The target is recombination endonuclease VII.

Target sequence: MLLKNISKRLIVVEDKKIIPGYFAEVSDTYAAHPVVIDMIANKELEKVENCKDAATISEETGNGQGSEEVDFKDMKVSELETYASEHGIDLTGAKTKEEKIALIKANESN

Starting minibinder sequence: SSSDRKALLKIAFAFYQVVQEGTIVAILKFAKAVKKYPKQFDEFLKQLKDMFLDYLKDALKALEKNEARLRKHLGDNYDKLKAAVEKAIKAQ

The predicted pose of the binder on its target:
Amino acid sequence: MLLKNISKRLIVVEDKKIIPGYFAEVSDTYAAHPVVIDMIANKELEKVENCKDAATISEETGNGQGSEEVDFKDMKVSELETYASEHGIDLTGAKTKEEKIALIKANESN
Amino acid sequence: SSSDRKALLKIAFAFYQVVQEGTIVAILKFAKAVKKYPKQFDEFLKQLKDMFLDYLKDALKALEKNEARLRKHLGDNYDKLKAAVEKAIKAQ
């Protein structure tokens, strides 16, 4: 069964991340799941027979293809400060990049 | 090819994260993907015409809101991306 994401948000079905306007091929068994039925009824997903471009068919996230990785060590100090501000992390007392990274990592468990 | 399709999906997903989150990490991930896969970025720009109008409008808002950071990390690719989004909106 081919499903189209007709919402403005990310939809995850059968381990596939579907961005708006993209498609996923799901098993008929999974498409019978109440969550999928509800999303179709709420006009968030649409059952379709075809898609224009196979490049717009979503893949499983577990196949080793995801976002590029960004390590804190590769970020500039100003970018680490922006990150901390976005997450409400207080960097007071951290003088070095390494100290700032350590405070950021310490806050990830909170 | 399978690897080309995966690179295209990485760019599309990273762009979606910029549109939805607009965070420094989302922007850095997107810029890294664009730099790594320049051919697939050009192909992604061609696909924008097939996206929903409401999503494209949100994308334009995100590009305008984050212009300084996106220009810093994308260079000339920022103007290509914004022009492609605007063109895709007009094609609706």

Every structure and outcome here reflects how a prediction model sees the interface, and none is a laboratory measurement.

## Variant 1

What does R5Q+I24H+L28Q do to the starting binder, our first reference?

Result: Predicted affinity falls sharply. In the reference, binder R5 forms a salt bridge with target E59, while I24 and L28 lie against a target patch that includes V70, M75, T82 and Y83. The variant cannot be placed reliably, but losing a charge pair and making two hydrophobic contacts polar could both contribute.

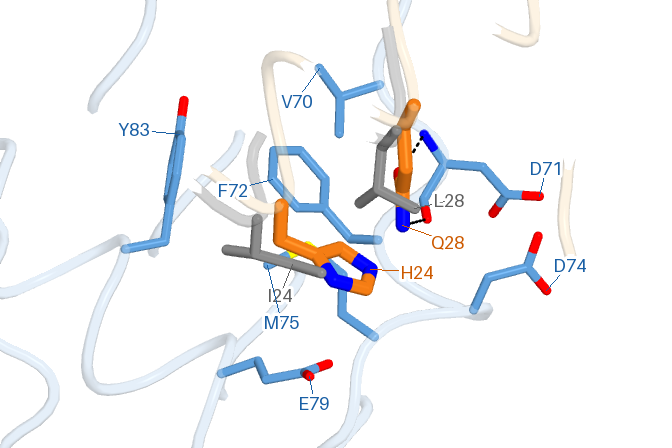
I24H+L28Q near target V70, M75, E79 and Y83, with old side chains gray, new ones orange and target residues blue. Only one of the repeated predictions is pictured each time, with dashes for its possible hydrogen bonds; the text goes by what most predictions agree on, which may be fewer bonds.

## Variant 2

How does the starting binder respond to R5K+T23E+R69G?

Result: Computed binding goes down, and no dependable pose emerges. Binder T23 and R69 both meet target E86 in the reference, R69 through a salt bridge. Removing that positive partner while adding a nearby acid may leave E86 facing repulsion.

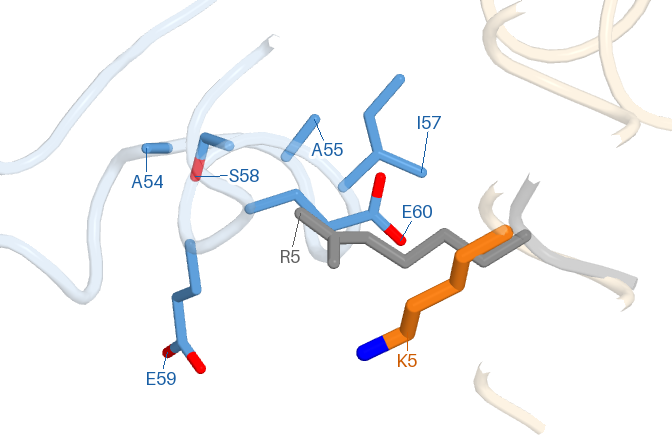
R5K beside target I57, S58 and E59.

## Variant 3

What follows from R5K+I24W+K32R?

Result: There is a large predicted loss. The binder's two lysine and arginine swaps preserve charge, whereas tryptophan is far bulkier than the isoleucine nestled among target E79, T82, Y83 and E86. Crowding is plausible, though the new pose is too uncertain to show it.

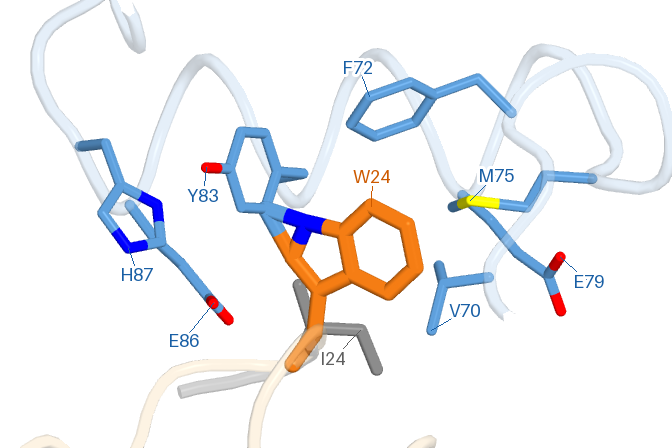
I24W near target M75, E79, Y83 and E86.

## Variant 4

What happens when R5D+K6E+T23D adds three acids to the binder?

Result: Predicted binding is much weaker, with no settled placement. In the reference, R5 pairs with target E59, K6 grazes the same residue, and T23 rests against target E86. Each new acid would therefore sit near a glutamate, which suggests repulsion.

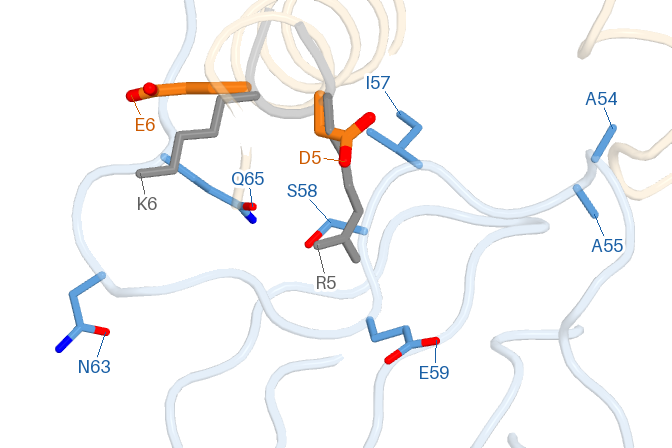
R5D+K6E near target I57, E59 and N63.

## Variant 5

Which way does L9V+Q47F+D58T move the prediction?

Result: Predicted affinity falls. Binder L9 originally contacts target Y22 and E59, Q47 hydrogen-bonds to target Y22 and D53, and D58 pairs with target K8. The new contacts are unresolved, but valine has less reach, phenylalanine lacks the amide and threonine lacks the charge, so any of these could matter.

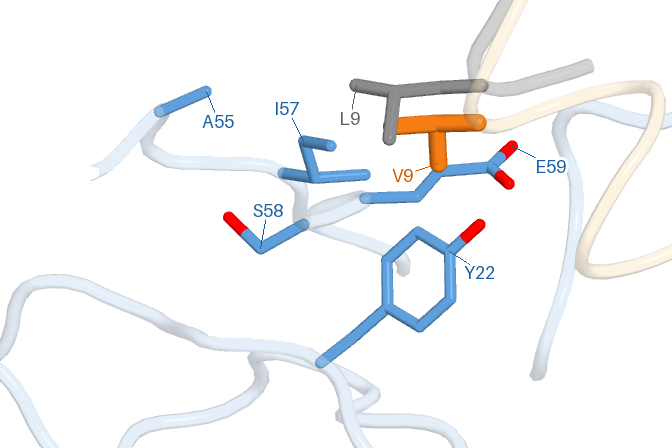
L9V beside target Y22, S58 and E59.

## Variant 6

How does G22H+L28G compare with the reference?

Result: The pair is predicted to be damaging. Binder G22, in a loop, only brushes target E86, while L28 in helix 2 covers target V70, M75 and E79. Glycine would uncover that patch and might loosen the helix, although there is no trustworthy pose to check.

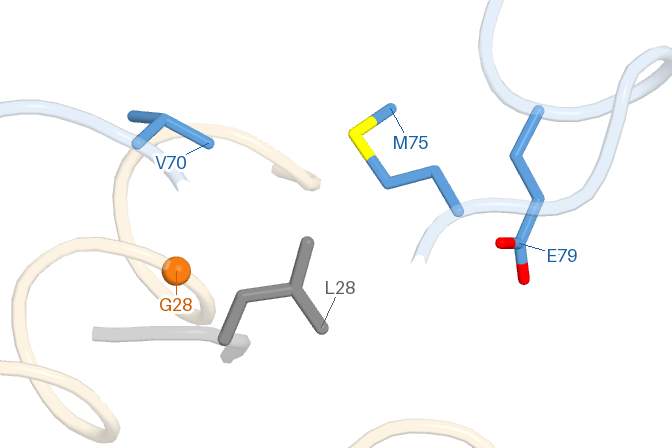
L28G opposite target V70, M75 and E79.

## Variant 7

What would you expect of L9F+I24S+K36E+Y55R?

Result: Computed binding goes down steeply, leaving the placement unclear. Binder K36 had a salt bridge with target E68, which a glutamate would repel. The other mutations alter side chains resting on target Y22, Y83 and P20, so the cause may be spread across the interface.

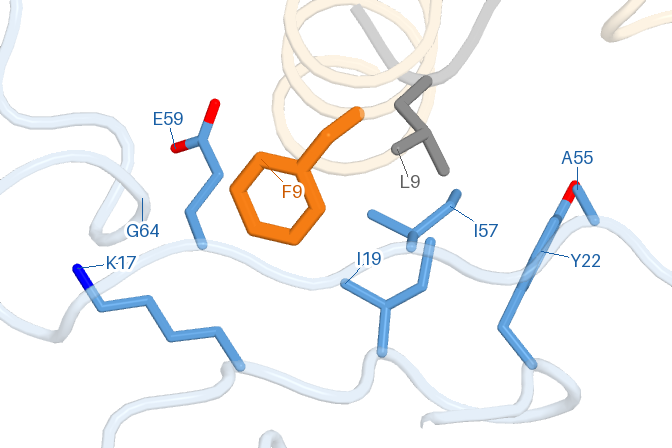
L9F near target I19, Y22 and E59.

## Variant 8

Where does Q17V+T23S+I24E leave the binder?

Result: Predicted affinity falls a long way. Binder Q17 has little contact to lose, but T23 and I24 both touch target E86, and I24 also meets target E79. A glutamate between those acids seems a poor match, though the variant's own contacts cannot be determined.

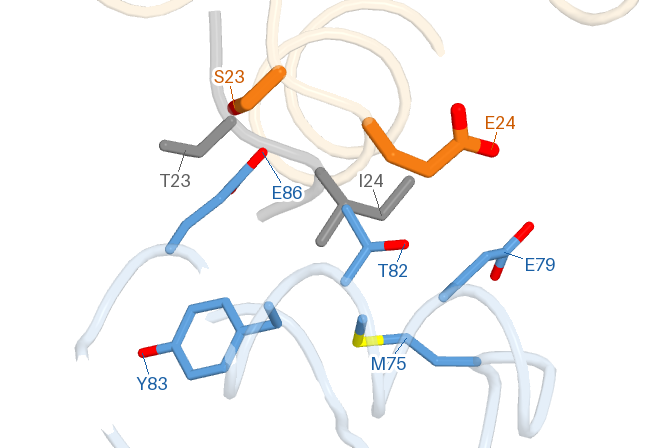
T23S+I24E near target E79, T82, Y83 and E86.

## Variant 9

What comes of reversing two charges in binder helix 1 with R5D+K10E?

Result: The combination is predicted to be very damaging, and it yields no clear pose. Aspartate cannot replace R5's salt bridge to target E59, and K10 lies against target G66, in the same acid-rich loop. That loop probably favors a positive binder surface.

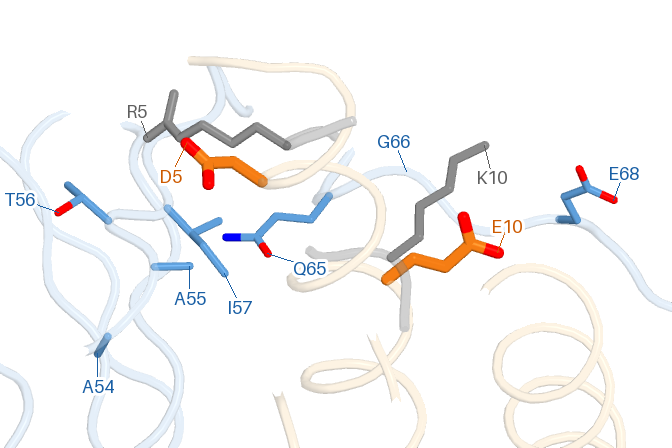
R5D+K10E near target A55, I57, G66 and E68.

## Variant 10

How does R5D+L28K fare?

Result: Predicted binding is far weaker. The binder again gives up its charge partner for target E59. Lysine at 28 could in principle pair with target E79, but it also brings charge to the hydrophobic V70 and M75. Without a reliable pose, the explanation stays tentative.

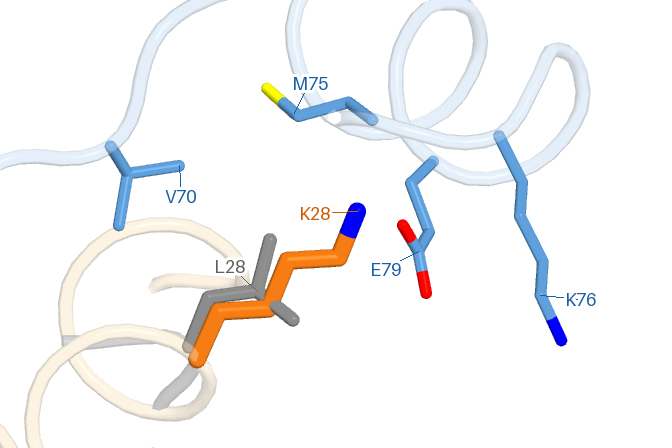
L28K near target V70, M75, K76 and E79, with the variant overlaid on the reference pose.

## Variant 11

What is the effect of Y16F+K29E+Y37M+D58E?

Result: A large predicted loss follows, with the geometry unresolved. Binder Y16 sits among target R9, L10, I19 and P20 and hydrogen-bonds to the L10 backbone, using a hydroxyl that phenylalanine lacks. Binder K29E also puts an acid by target V70, next to E68 and E69. Either could contribute.

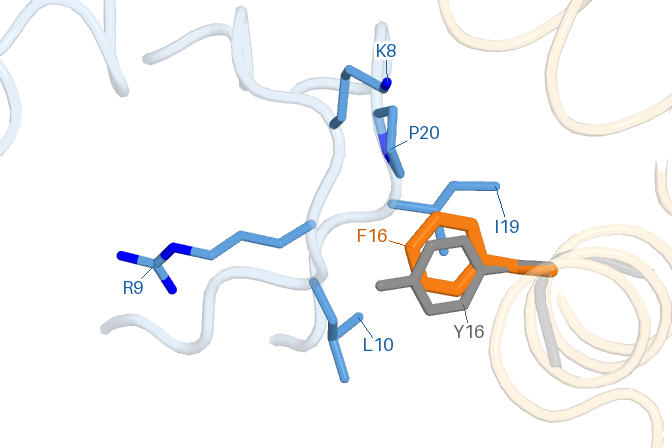
Y16F near target R9, L10, I19 and P20, with the variant superimposed on the reference pose.

## Variant 12

Does K6E+Y16M+L28D+F52I raise or lower computed binding?

Result: Computed binding goes down a great deal. The binder loses aromatic rings that contact target P20, along with Y16's hydrogen bond, and aspartate replaces the leucine on target V70 and M75. No credible pose remains, perhaps because separate patches are disturbed together.

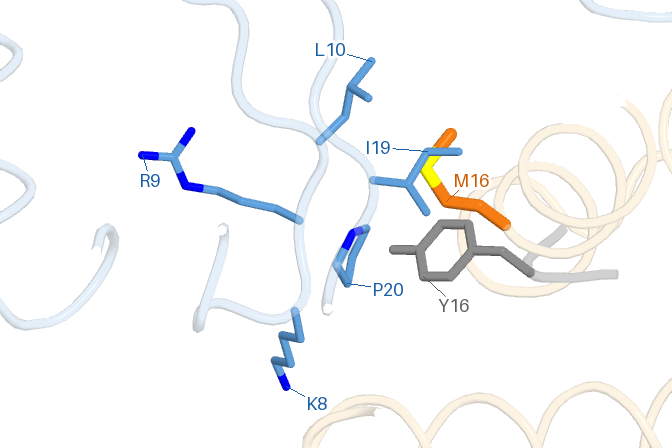
Y16M beside target R9, L10, I19 and P20.

## Variant 13

What does D50Q+F52P do at the end of binder helix 3 and in the following loop?

Result: Predicted affinity rises sharply, and this variant becomes the reference. Binder position 50 trades a salt bridge with target K52 for hydrogen bonds, from its own backbone to target K4 and from its side chain to the backbone of target G21. Binder P52 keeps the old ring's contacts with target I6 and P20 but not K4 and G21, and binder Y55 now also reaches target K8.

Glutamine can donate a hydrogen bond where aspartate cannot, and proline may stiffen the loop in a useful shape. The mutations arrive together, so neither can claim the gain alone.

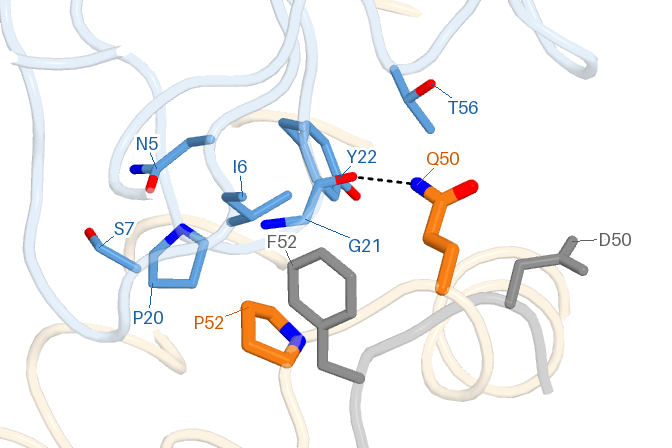
D50Q+F52P near target I6, P20, G21 and Y22.

## Variant 14

How does the new reference take R5Y+F13Y+Q50L+D54L?

Result: Predicted binding is weaker. Binder Y5 finds no lasting contact in place of the salt bridge to target E59, and L50 merely skims target K4 and G21, where glutamine made hydrogen bonds. Binder Y13 adds target I19 to its contact with L10, and L54 stays against target K8. The lost polar interactions seem to outweigh the added packing.

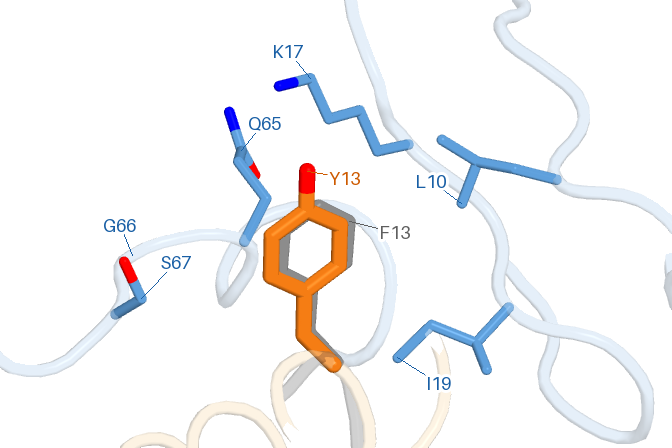
F13Y near target L10, K17 and I19.

## Variant 15

And if the same reference receives F13Y+V25L+D54N+H73K?

Result: The set is predicted to be advantageous and is carried forward. Binder Y13 again reaches target I19, the longer L25 spans target V70 as well as Y83, and N54 remains on target K8. Binder K73 turns a hydrogen bond with target E79 into a salt bridge, although it lies near the positive target K76.

Elsewhere, binder Y16 loses contact with target I19, and binder R69 loses its salt bridge to target E86. Broader hydrophobic coverage and the new charge pair may more than compensate.

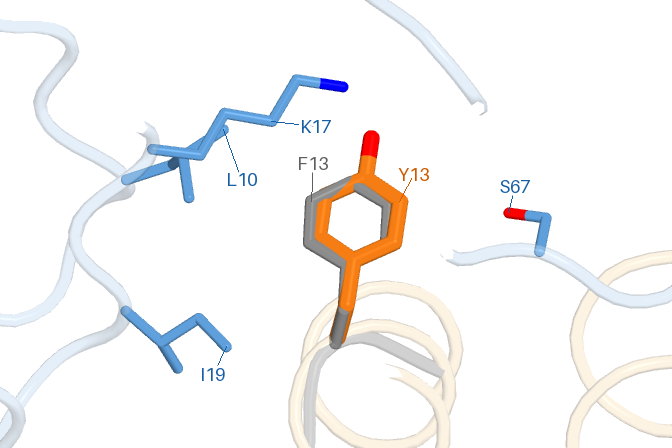
F13Y beside target L10, I19 and S67.

## Variant 16

What happens on adding K10S+I24Y+Q47L+Q50N?

Result: Computed binding goes down markedly. Binder S10 loses the salt bridge that lysine makes with target E68 in this reference. Y24 only grazes target Y83, giving up isoleucine's packing and the backbone hydrogen bond to target E86, which hints that the ring does not fit.

Binder L47 exchanges a hydrogen bond to target Y22 for contact with D53 and T56. Binder N50 bonds to target D53 instead of K4 and G21, so the shorter amide does not reproduce glutamine's role here.

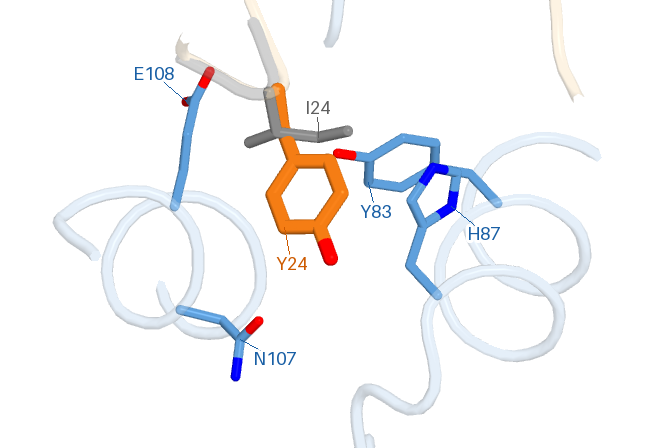
I24Y near target Y83, H87, N107 and E108, with the old binder overlaid on the new pose.

## Variant 17

How does K6R+L8A+Y13F, all in binder helix 1, turn out?

Result: It brings a predicted gain and becomes the reference. Binder R6 rests on target N63, where lysine had no stable partner. A8 stays marginal, as leucine was, and F13 holds target L10 and I19, suggesting that this packing needs no hydroxyl.

Binder R5 and L9 gain contact with target E59, and binder Q17 gains a hydrogen bond to target S67, while Q47 loses its bond to target Y22. The helix may sit more snugly along the target's loop, but no single mutation is isolated as the cause.

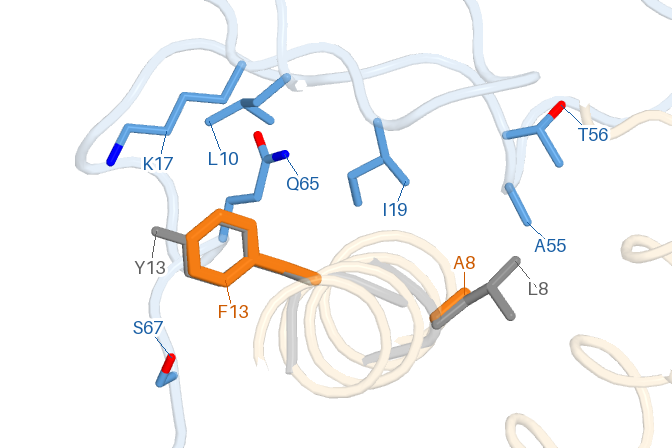
L8A+Y13F near target L10, I19, A55 and T56.

## Variant 18

What do you predict for A8L+A12V+Q50W+M51L?

Result: Predicted affinity falls steeply. Binder W50 leans on target D53 and loses the hydrogen bonds to K4 and G21. V12 adds contact with target I19 and L51 with target G21, but L8 finds no consistent partner, and binder L9 comes away from target Y22 and E59. The extra bulk may displace helix 1, costing more than the new contacts supply.

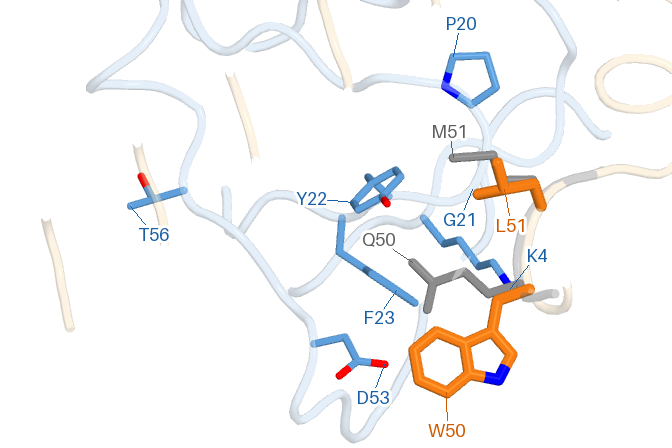
Q50W+M51L near target K4, G21, Y22 and D53.

## Variant 19

How does Q17D+I24F+F44D measure up against the reference?

Result: Predicted binding is much weaker. Binder D17 loses the hydrogen bond to target S67. F24 keeps the backbone bond to target E86 and reaches M75, but no longer packs against Y83 or E86, and binder L28 leaves target E79. Binder position 44 hardly meets target Y22 before or after, so its contacts explain little, though an acid there might unsettle the binder's fold.

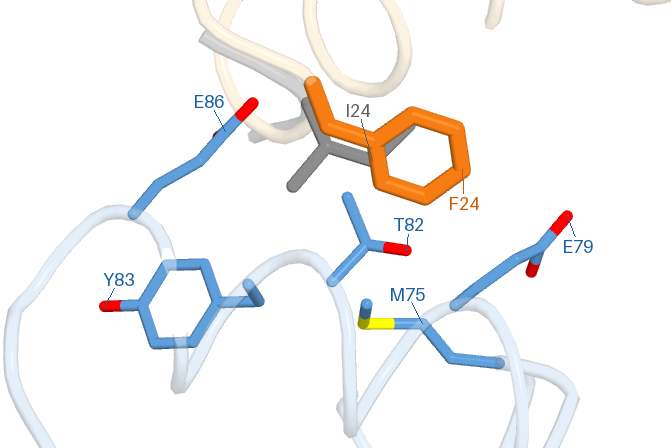
I24F among target M75, E79, T82, Y83 and E86.

## What the predictions favor

The best design is variant 17, with far stronger predicted binding than the start. It carries K6R+L8A+V25L+D50Q+F52P+D54N+H73K.

Final sequence: SSSDRRAALKIAFAFYQVVQEGTILAILKFAKAVKKYPKQFDEFLKQLKQMPLNYLKDALKALEKNEARLRKKLGDNYDKLKAAVEKAIKAQ

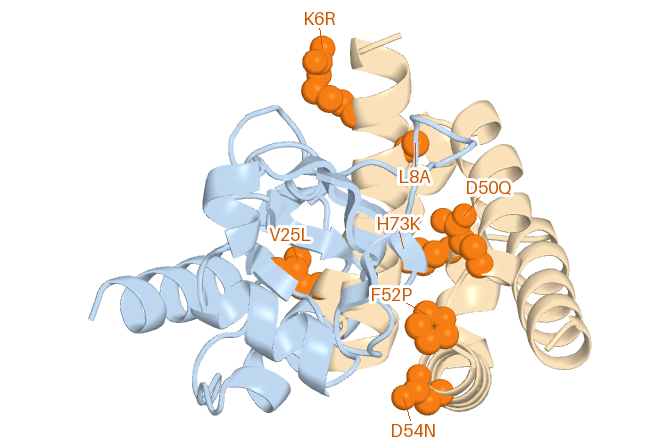
The final complex, with the target pale blue, the binder pale orange and side chains that differ from the start shown as orange spheres.

Against the target patch around V70, M75 and Y83, the predictions favor medium-sized aliphatic side chains: binder I24, L25 and L28. Every variant that replaces I24, whether with a ring, a small polar residue or an acid, shows a large predicted loss. Variants with glycine or a polar or charged residue at 28 also lose.

Around target I6, L10 and I19 to Y22, they favor binder L9 and A12, an aromatic ring at 13, and Y16 with its hydroxyl bonded to the target backbone. Binder Q50 and P52 together give the largest predicted gain, and variants with leucine, asparagine or tryptophan at 50 lose glutamine's hydrogen bonds.

The favored charges complement the target: binder R5 faces E59, K10 and K36 face E68, K73 faces E79, and D58 faces the target's basic K8. The predictions argue against new acids beside the target's glutamates, and against extra bulk at 24 or 50. Since every variant combines mutations, these recurring patterns are firmer guides than the reading of any one substitution.